# Side-chain swaps in a nanobody against a KOW domain-containing protein

The target was a bacterial KOW domain-containing protein.

Target sequence: MSSKIQIGDHVKIHLGSKHGDKAGWYEGKVIKIDPYSKHRSFYWVELDESAQTILNIKQISVFNPKNIEKIEE

Starting nanobody, numbered sequentially: EVQLLESGGGEVQPGGSLRLSCAASGFTSDLAFMSWYRQAPGKQREWVSVISIGGYAVYAESVKGRFTISRDNAKNTLYLQMSSLRAEDTAVYYCTSAKSSDVITPNDADYWGQGTLVTVKP

Predicted complex (target, then binder):
Amino acid sequence: MSSKIQIGDHVKIHLGSKHGDKAGWYEGKVIKIDPYSKHRSFYWVELDESAQTILNIKQISVFNPKNIEKIEE
Amino acid sequence: EVQLLESGGGEVQPGGSLRLSCAASGFTSDLAFMSWYRQAPGKQREWVSVISIGGYAVYAESVKGRFTISRDNAKNTLYLQMSSLRAEDTAVYYCTSAKSSDVITPNDADYWGQGTLVTVKP
Repeated sequence: MSSKIQIGDHVKIHLGSKHGDKAGWYEGKVIKIDPYSKHRSFYWVELDESAQTILNIKQISVFNPKNIEKIEE
Repeated sequence: EVQLLESGGGEVQPGGSLRLSCAASGFTSDLAFMSWYRQAPGKQREWVSVISIGGYAVYAESVKGRFTISRDNAKNTLYLQMSSLRAEDTAVYYCTSAKSSDVITPNDADYWGQGTLVTVKP
């Protein structure tokens, strides 16, 4: 359930088709929940090492709840 | 339409400080993320820092600890406080913004200002 995502959670995030051959799901950890409005927040995710290499970025902001899912341990 | 107008550039001695400002206009969704980029003569443009509308900031490693990004959402103004300036900080500095979207990377920029020149004297 994406509504229970908290700082420190292990998550997967989705990059849509506009990202071409880099589209897909990547794993990381939530490092900041950044309020945008009463009902929506930006989730800052520090990507794992393989995702950082593929995407050439260390962290990413996810806004749409459909594009982030908690990974249960 | 997004308009971005930088100010505060100038000449400064090494070790000095300078504060850049960027007056912005546009819809909140077009100003969800605001950033500074810079371009030194003969070099590629590089990302410096980004700040979200909620105030979360991320910095390029080369400026971390020396530069502070901030924004005043009531005034639609972006700031860059630069301290401990070095010769390699000499560049044209650009204010940019990015639309709110499903995923935003630090490198996203949809709108660009004209730039303000910062010169750190040798």

All structures and binding changes here were computed, and none was checked by experiment.

## Trial 1: Ser52 to Thr, Thr105 to Tyr

With threonine in place of Ser52 and tyrosine in place of Thr105, the nanobody was predicted to bind more weakly. Ser52, in CDR2, had hydrogen-bonded to the target's Asp34, while Thr105, in CDR3, had rested against target Ile57 and Ile60. The variant could not be placed reliably on the target, and the starting design remained the incumbent, the best so far.

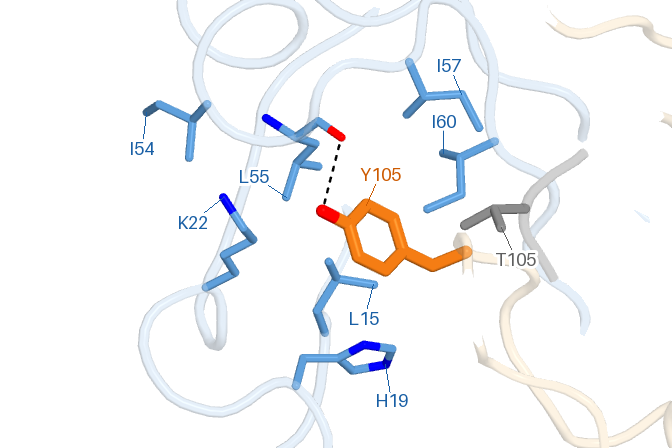
Tyrosine (orange) in place of Thr105 (gray), with target residues including Leu15, Ile57 and Ile60 in blue. Only one of the repeated predictions is pictured each time, with dashes for its possible hydrogen bonds; only those that persist from model to model count as bonds in the text.

## Trial 2: Tyr56 to Phe, Asp102 to Gly

Phenylalanine in place of Tyr56 and glycine in place of Asp102 were computed to be unfavorable. In CDR2, Tyr56 had touched target Lys32, Asp34 and Trp44 and hydrogen-bonded to Gln59. In CDR3, Asp102 had met target Asn64 and formed a backbone hydrogen bond with Phe63. No dependable pose emerged, so a missing hydroxyl and a floppier loop were only possible causes.

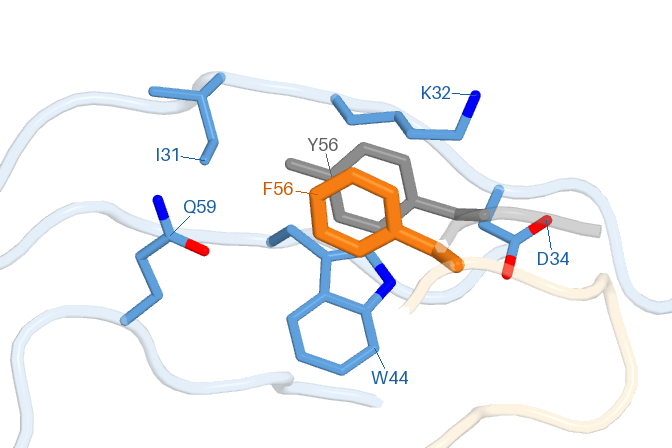
Phenylalanine in place of Tyr56, with target Lys32, Asp34, Trp44 and Gln59.

## Trial 3: Phe33 to Ser, Tyr56 to Phe

Serine in place of Phe33, paired with phenylalanine in place of Tyr56, was predicted to weaken binding. The CDR1 ring of Phe33 had lain against target Phe42, Trp44 and Ser61. Small, polar serine probably could not cover that largely aromatic patch, although the pose was uncertain and neither swap was tested alone.

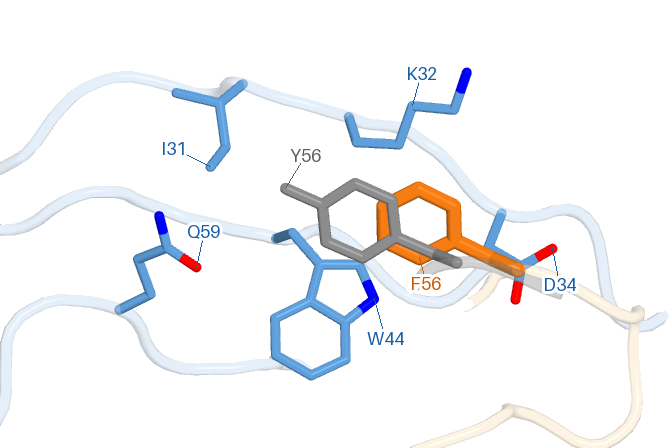
The Tyr56 to phenylalanine swap beside target Asp34, Trp44 and Gln59.

## Trial 4: Ser52 to Thr

Threonine in place of Ser52, now by itself, was inferior by the score. Threonine retains a hydroxyl like the one available to target Asp34, but adds a methyl group that may have fitted poorly. Without a trustworthy pose, the fate of the hydrogen bond was unknown.

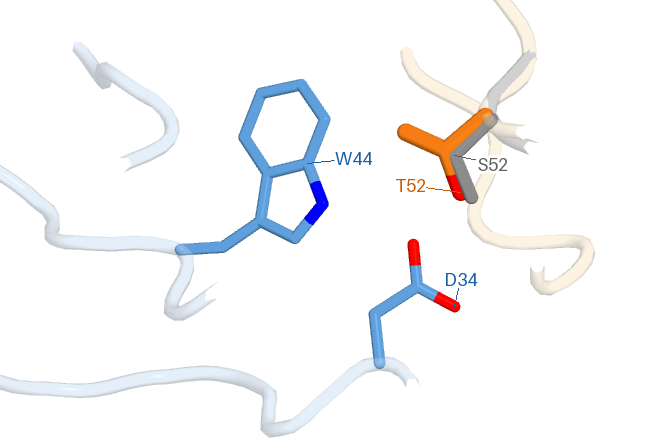
Threonine in place of Ser52, overlaid on the earlier design's pose, with target Asp34 and Trp44.

## Trial 5: Ile53 to Trp, Pro106 to Asp

Predicted binding was weaker with tryptophan in place of Ile53 and aspartate in place of Pro106. Ile53 in CDR2 had leaned on target Tyr36, and Pro106 in CDR3 had only grazed target Gln59. The bulkier ring, the new charge or the loss of proline's rigidity could have mattered, but the modelled complex was too uncertain to tell.

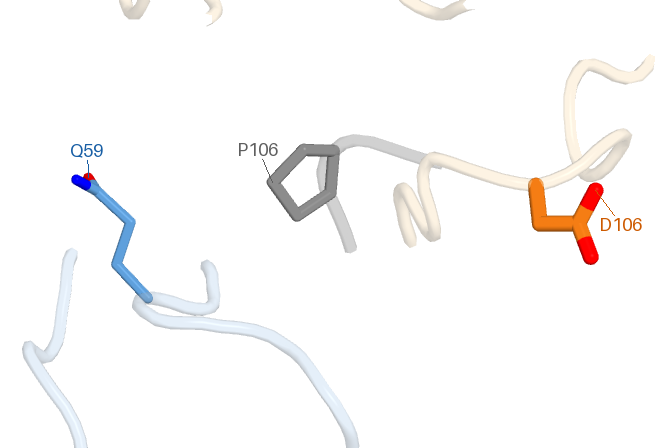
Aspartate in place of Pro106, overlaid on the earlier design's pose, with target Gln59.

## Trial 6: Gly55 to Asn, Asn107 to Ile

Asparagine in place of Gly55 and isoleucine in place of Asn107 gave weaker predicted binding. Gly55 in CDR2 had made no lasting contact, and Asn107 in CDR3 had merely brushed target Ile57. The variant had no reliable placement, and those sparse contacts did not explain the result.

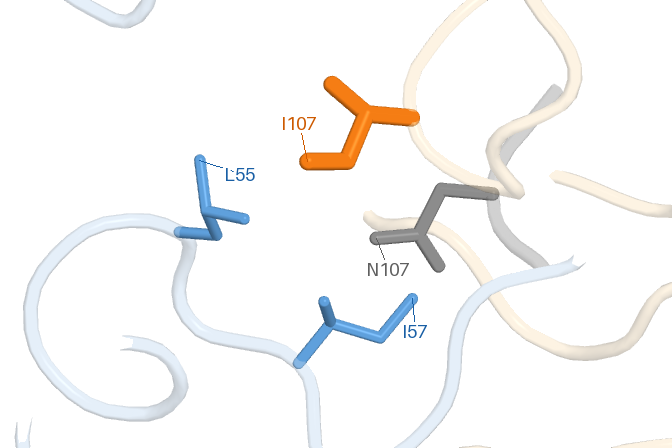
Isoleucine in place of Asn107, with target Leu55 and Ile57.

## Trial 7: Tyr56 to Val, Asp102 to Leu

Valine in place of Tyr56, together with leucine in place of Asp102, was computed to be unfavorable. Valine likely lacked the reach of the ring that had spanned target Lys32, Asp34 and Trp44, and leucine removed a polar group beside target Asn64. The new contacts could not be established.

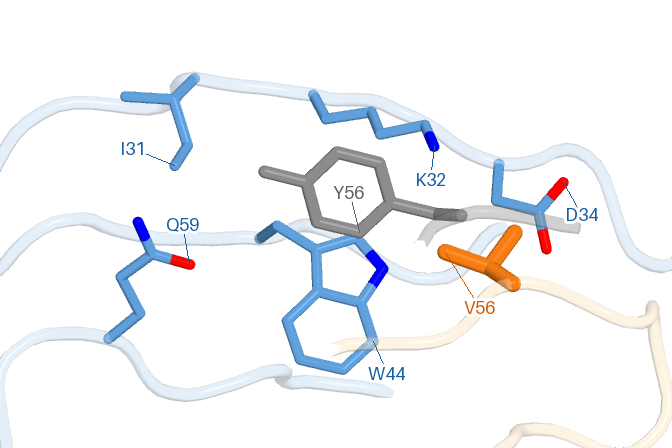
Valine in place of Tyr56, with target Lys32, Asp34, Trp44 and Gln59.

## Trial 8: Tyr56 to Phe, Ser101 to Gly

A variant with phenylalanine in place of Tyr56 and glycine in place of Ser101 was predicted to bind more weakly. Ser101 in CDR3 had only skimmed target Lys18 and Phe63, and the new pose was unresolved. Every variant with Phe56 had fallen behind, which suggested a role for tyrosine's hydrogen bond to target Gln59, though each had carried a second swap.

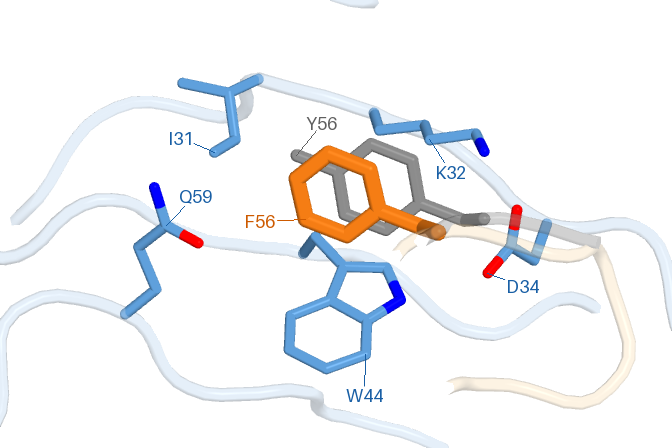
Phenylalanine in place of Tyr56 near target Ile31, Trp44 and Gln59.

## Trial 9: Ser100 to Leu, Thr105 to Tyr

With leucine in place of Ser100 and tyrosine in place of Thr105, the nanobody was predicted to bind far more tightly and became the incumbent. In CDR3, Ser100 had hardly reached target Phe42, whereas leucine nestled against Tyr36, Phe42 and Phe63. The binder's Tyr105 kept threonine's partners, target Ile57 and Ile60. Covering an aromatic cluster with a hydrophobic side chain was a plausible source of the gain, but the trial did not separate the two swaps.

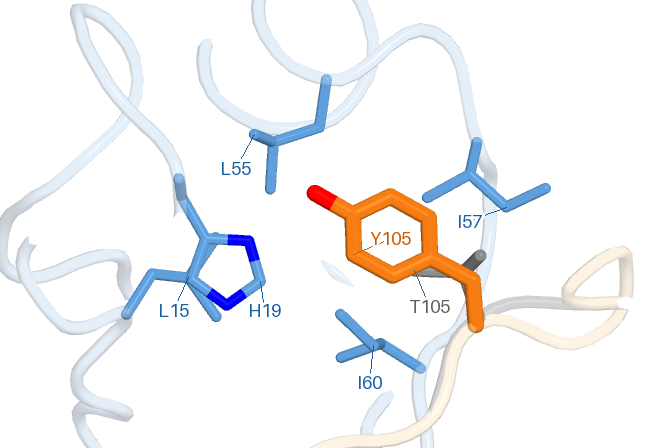
Tyrosine in place of Thr105, with target Leu15, Ile57 and Ile60.

## Trial 10: Ile104 to Val

Valine in place of Ile104 was inferior to the new incumbent by the score. This CDR3 position kept its backbone hydrogen bond with target Ser61 but lost contact with Phe42, and the binder's Tyr105 came away from target Ile57. Valine, one carbon smaller, seemed too short to reach the aromatic ring.

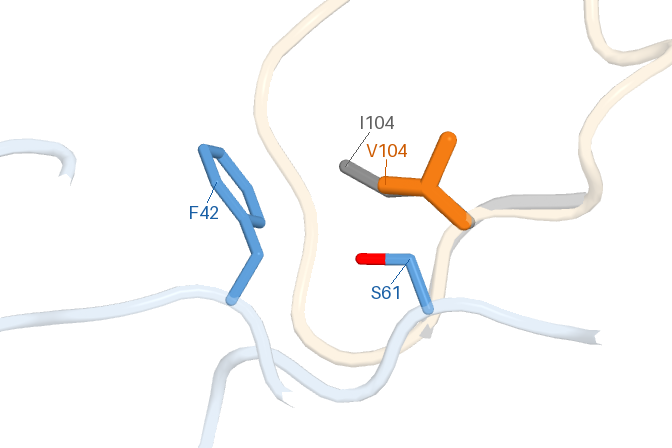
Valine in place of Ile104, with target Phe42 and Ser61.

## Trial 11: Ile53 to Tyr

Tyrosine in place of Ile53 was predicted to strengthen binding, and the swap was kept. Both side chains sat against target Tyr36, but the binder's Thr28, in CDR1, now joined in. An aromatic partner may have suited the target's ring while helping the two loops settle around it.

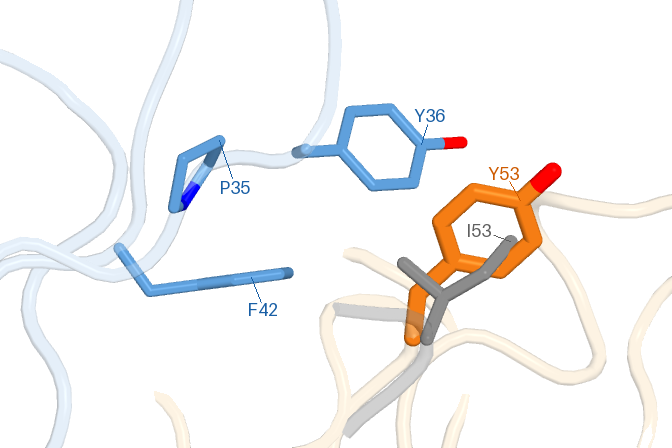
Tyrosine in place of Ile53, with target Pro35, Tyr36 and Phe42.

## Trial 12: Ser52 to Thr

Threonine in place of Ser52, tried on the updated incumbent, gave weaker predicted binding. It preserved the hydrogen bond to target Asp34 and added contacts with Phe42 and Trp44. Elsewhere, however, binder Val103 lost target Val62, and binder Pro106 lost target Gln59. The extra methyl group may have disturbed how the nanobody sat, a reading consistent with trial 4.

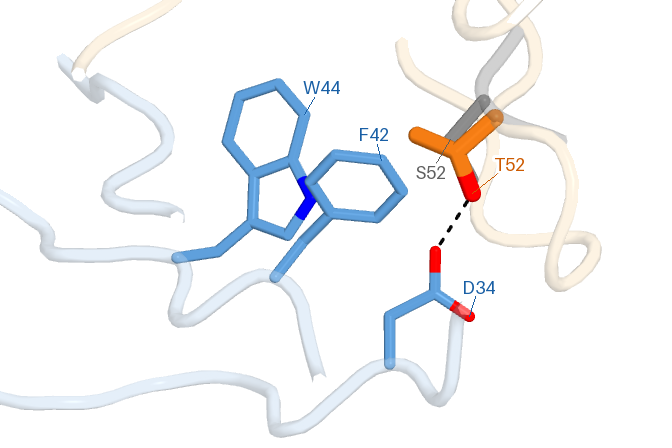
Threonine in place of Ser52, with target Asp34, Phe42 and Trp44.

## Trial 13: Thr28 to Gln, Pro106 to Val

Glutamine in place of Thr28 and valine in place of Pro106 were computed to be unfavorable. Gln28 traded packing against target Tyr36 for a hydrogen bond to it. Val106 retained target Trp44 and Gln59 but gave up Ile57, and binder Val103 parted from target Val62. The new bond apparently did not make up for the lost packing or proline's constraint on the loop.

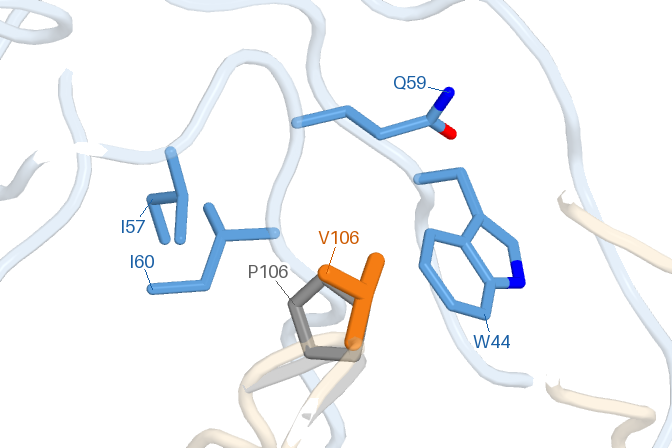
Valine in place of Pro106, with target Trp44, Ile57 and Gln59.

## Trial 14: Tyr53 to Pro, Ser101 to Tyr

With proline in place of Tyr53 and tyrosine in place of Ser101, predicted binding was far weaker. Pro53 touched target Phe42 as well as Tyr36, but binder Thr28 lost its hold on Tyr36. Tyr101 made only glancing contact with target Lys18 and Phe63, much as serine had with Phe63. These changes hardly accounted for so large a drop, though proline may have strained CDR2.

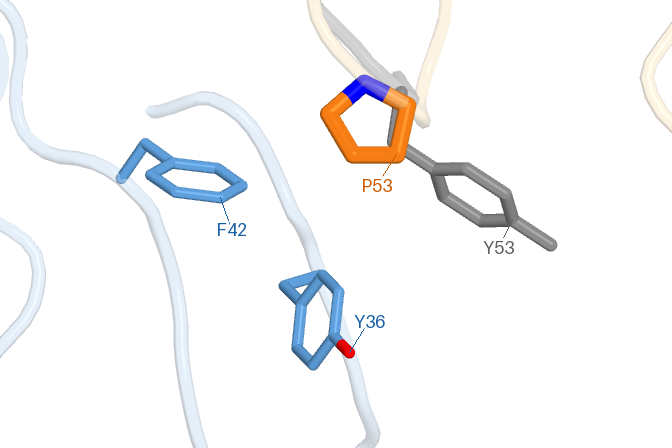
Proline in place of Tyr53, with target Tyr36 and Phe42.

## Trial 15: Ile104 to Leu, Tyr105 to Ala

Leucine in place of Ile104, with alanine in place of Tyr105, was superior by the score, and both swaps entered the incumbent. Leu104 kept the contact with target Phe42 and the backbone pairing with Ser61, and gained a further hydrogen bond from its backbone to that serine. Ala105 touched only target Ile60, where tyrosine had also reached Leu15 and Ile57. Meanwhile, binder Ser101 gained a hydrogen bond to target Lys18. CDR3 may have seated more comfortably, but neither swap could be credited alone.

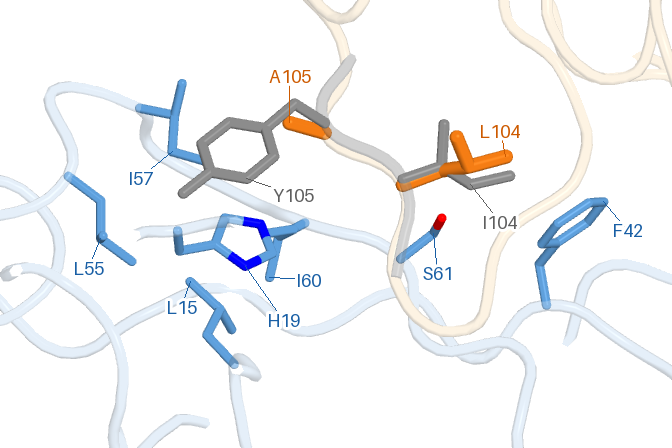
Leucine in place of Ile104 and alanine in place of Tyr105, with target Leu15, Phe42, Ile57, Ile60 and Ser61.

## Trial 16: Pro106 to Ser, Asn107 to Phe

Serine in place of Pro106 and phenylalanine in place of Asn107 were predicted to weaken binding greatly. Proline's contact with target Trp44 gave way to a hydrogen bond with the backbone of target Gln59, and Phe107 pressed against target Ile57, which asparagine had scarcely met. Losing proline's rigid, nonpolar ring may have outweighed both additions, although the phenylalanine could also have contributed.

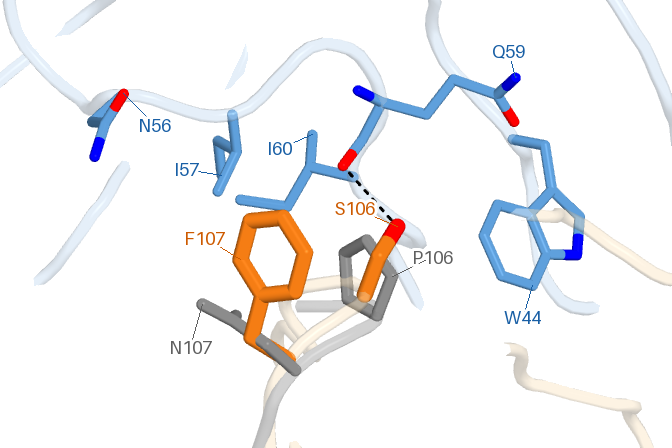
Serine in place of Pro106 and phenylalanine in place of Asn107, with target Trp44, Ile57 and Gln59.

## The design with Tyr53, Leu100, Leu104 and Ala105

The incumbent from trial 15 ranked highest overall and was predicted to bind far more tightly than the start, with a confidently modelled interface. It carried tyrosine in place of Ile53, leucine in place of both Ser100 and Ile104, and alanine in place of Thr105.

Final sequence: EVQLLESGGGEVQPGGSLRLSCAASGFTSDLAFMSWYRQAPGKQREWVSVISYGGYAVYAESVKGRFTISRDNAKNTLYLQMSSLRAEDTAVYYCTSAKLSDVLAPNDADYWGQGTLVTVKP

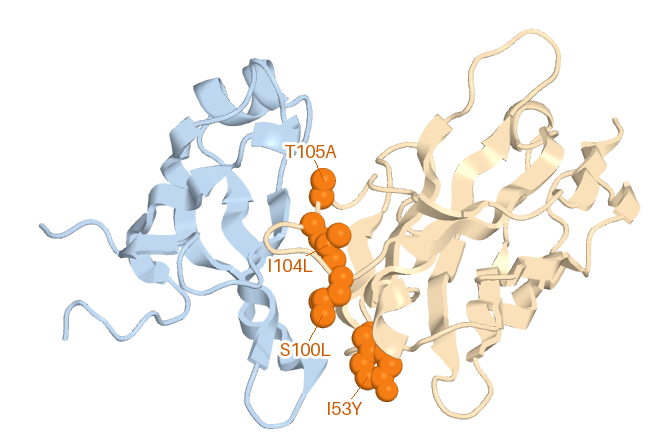
The whole final complex, with the target pale blue, the binder pale orange and the side chains that differ from the start as orange spheres.

## What this target wants from a binder

The predictions favored hydrophobic and aromatic cover for the target's aromatic residues. The binder's Leu100 bridged target Tyr36, Phe42 and Phe63, its Tyr53 and Thr28 shared target Tyr36, and its Phe33, Tyr56, Val58 and Pro106 gathered around target Trp44. Binder position 104 did best with a nonpolar side chain long enough to reach target Phe42, while alanine sufficed at 105 alongside Leu104.

The favored design also kept polar anchors. Its Ser52, Tyr56 and Ser101 hydrogen-bonded to target Asp34, Gln59 and Lys18, respectively. Its CDR3 backbone at 102 and 104 paired with target Phe63, Asn64 and Ser61, with binder Val103 lying against a mostly nonpolar patch.

The clearest swaps to avoid were threonine at binder position 52 and valine at 104, each computed to be unfavorable alone. Replacing the binder's Phe33, Tyr56, Asp102 or Pro106, or putting proline at 53, was also disfavored, though only ever in paired swaps. A new local contact was no guarantee of stronger predicted binding, especially when packing elsewhere was lost.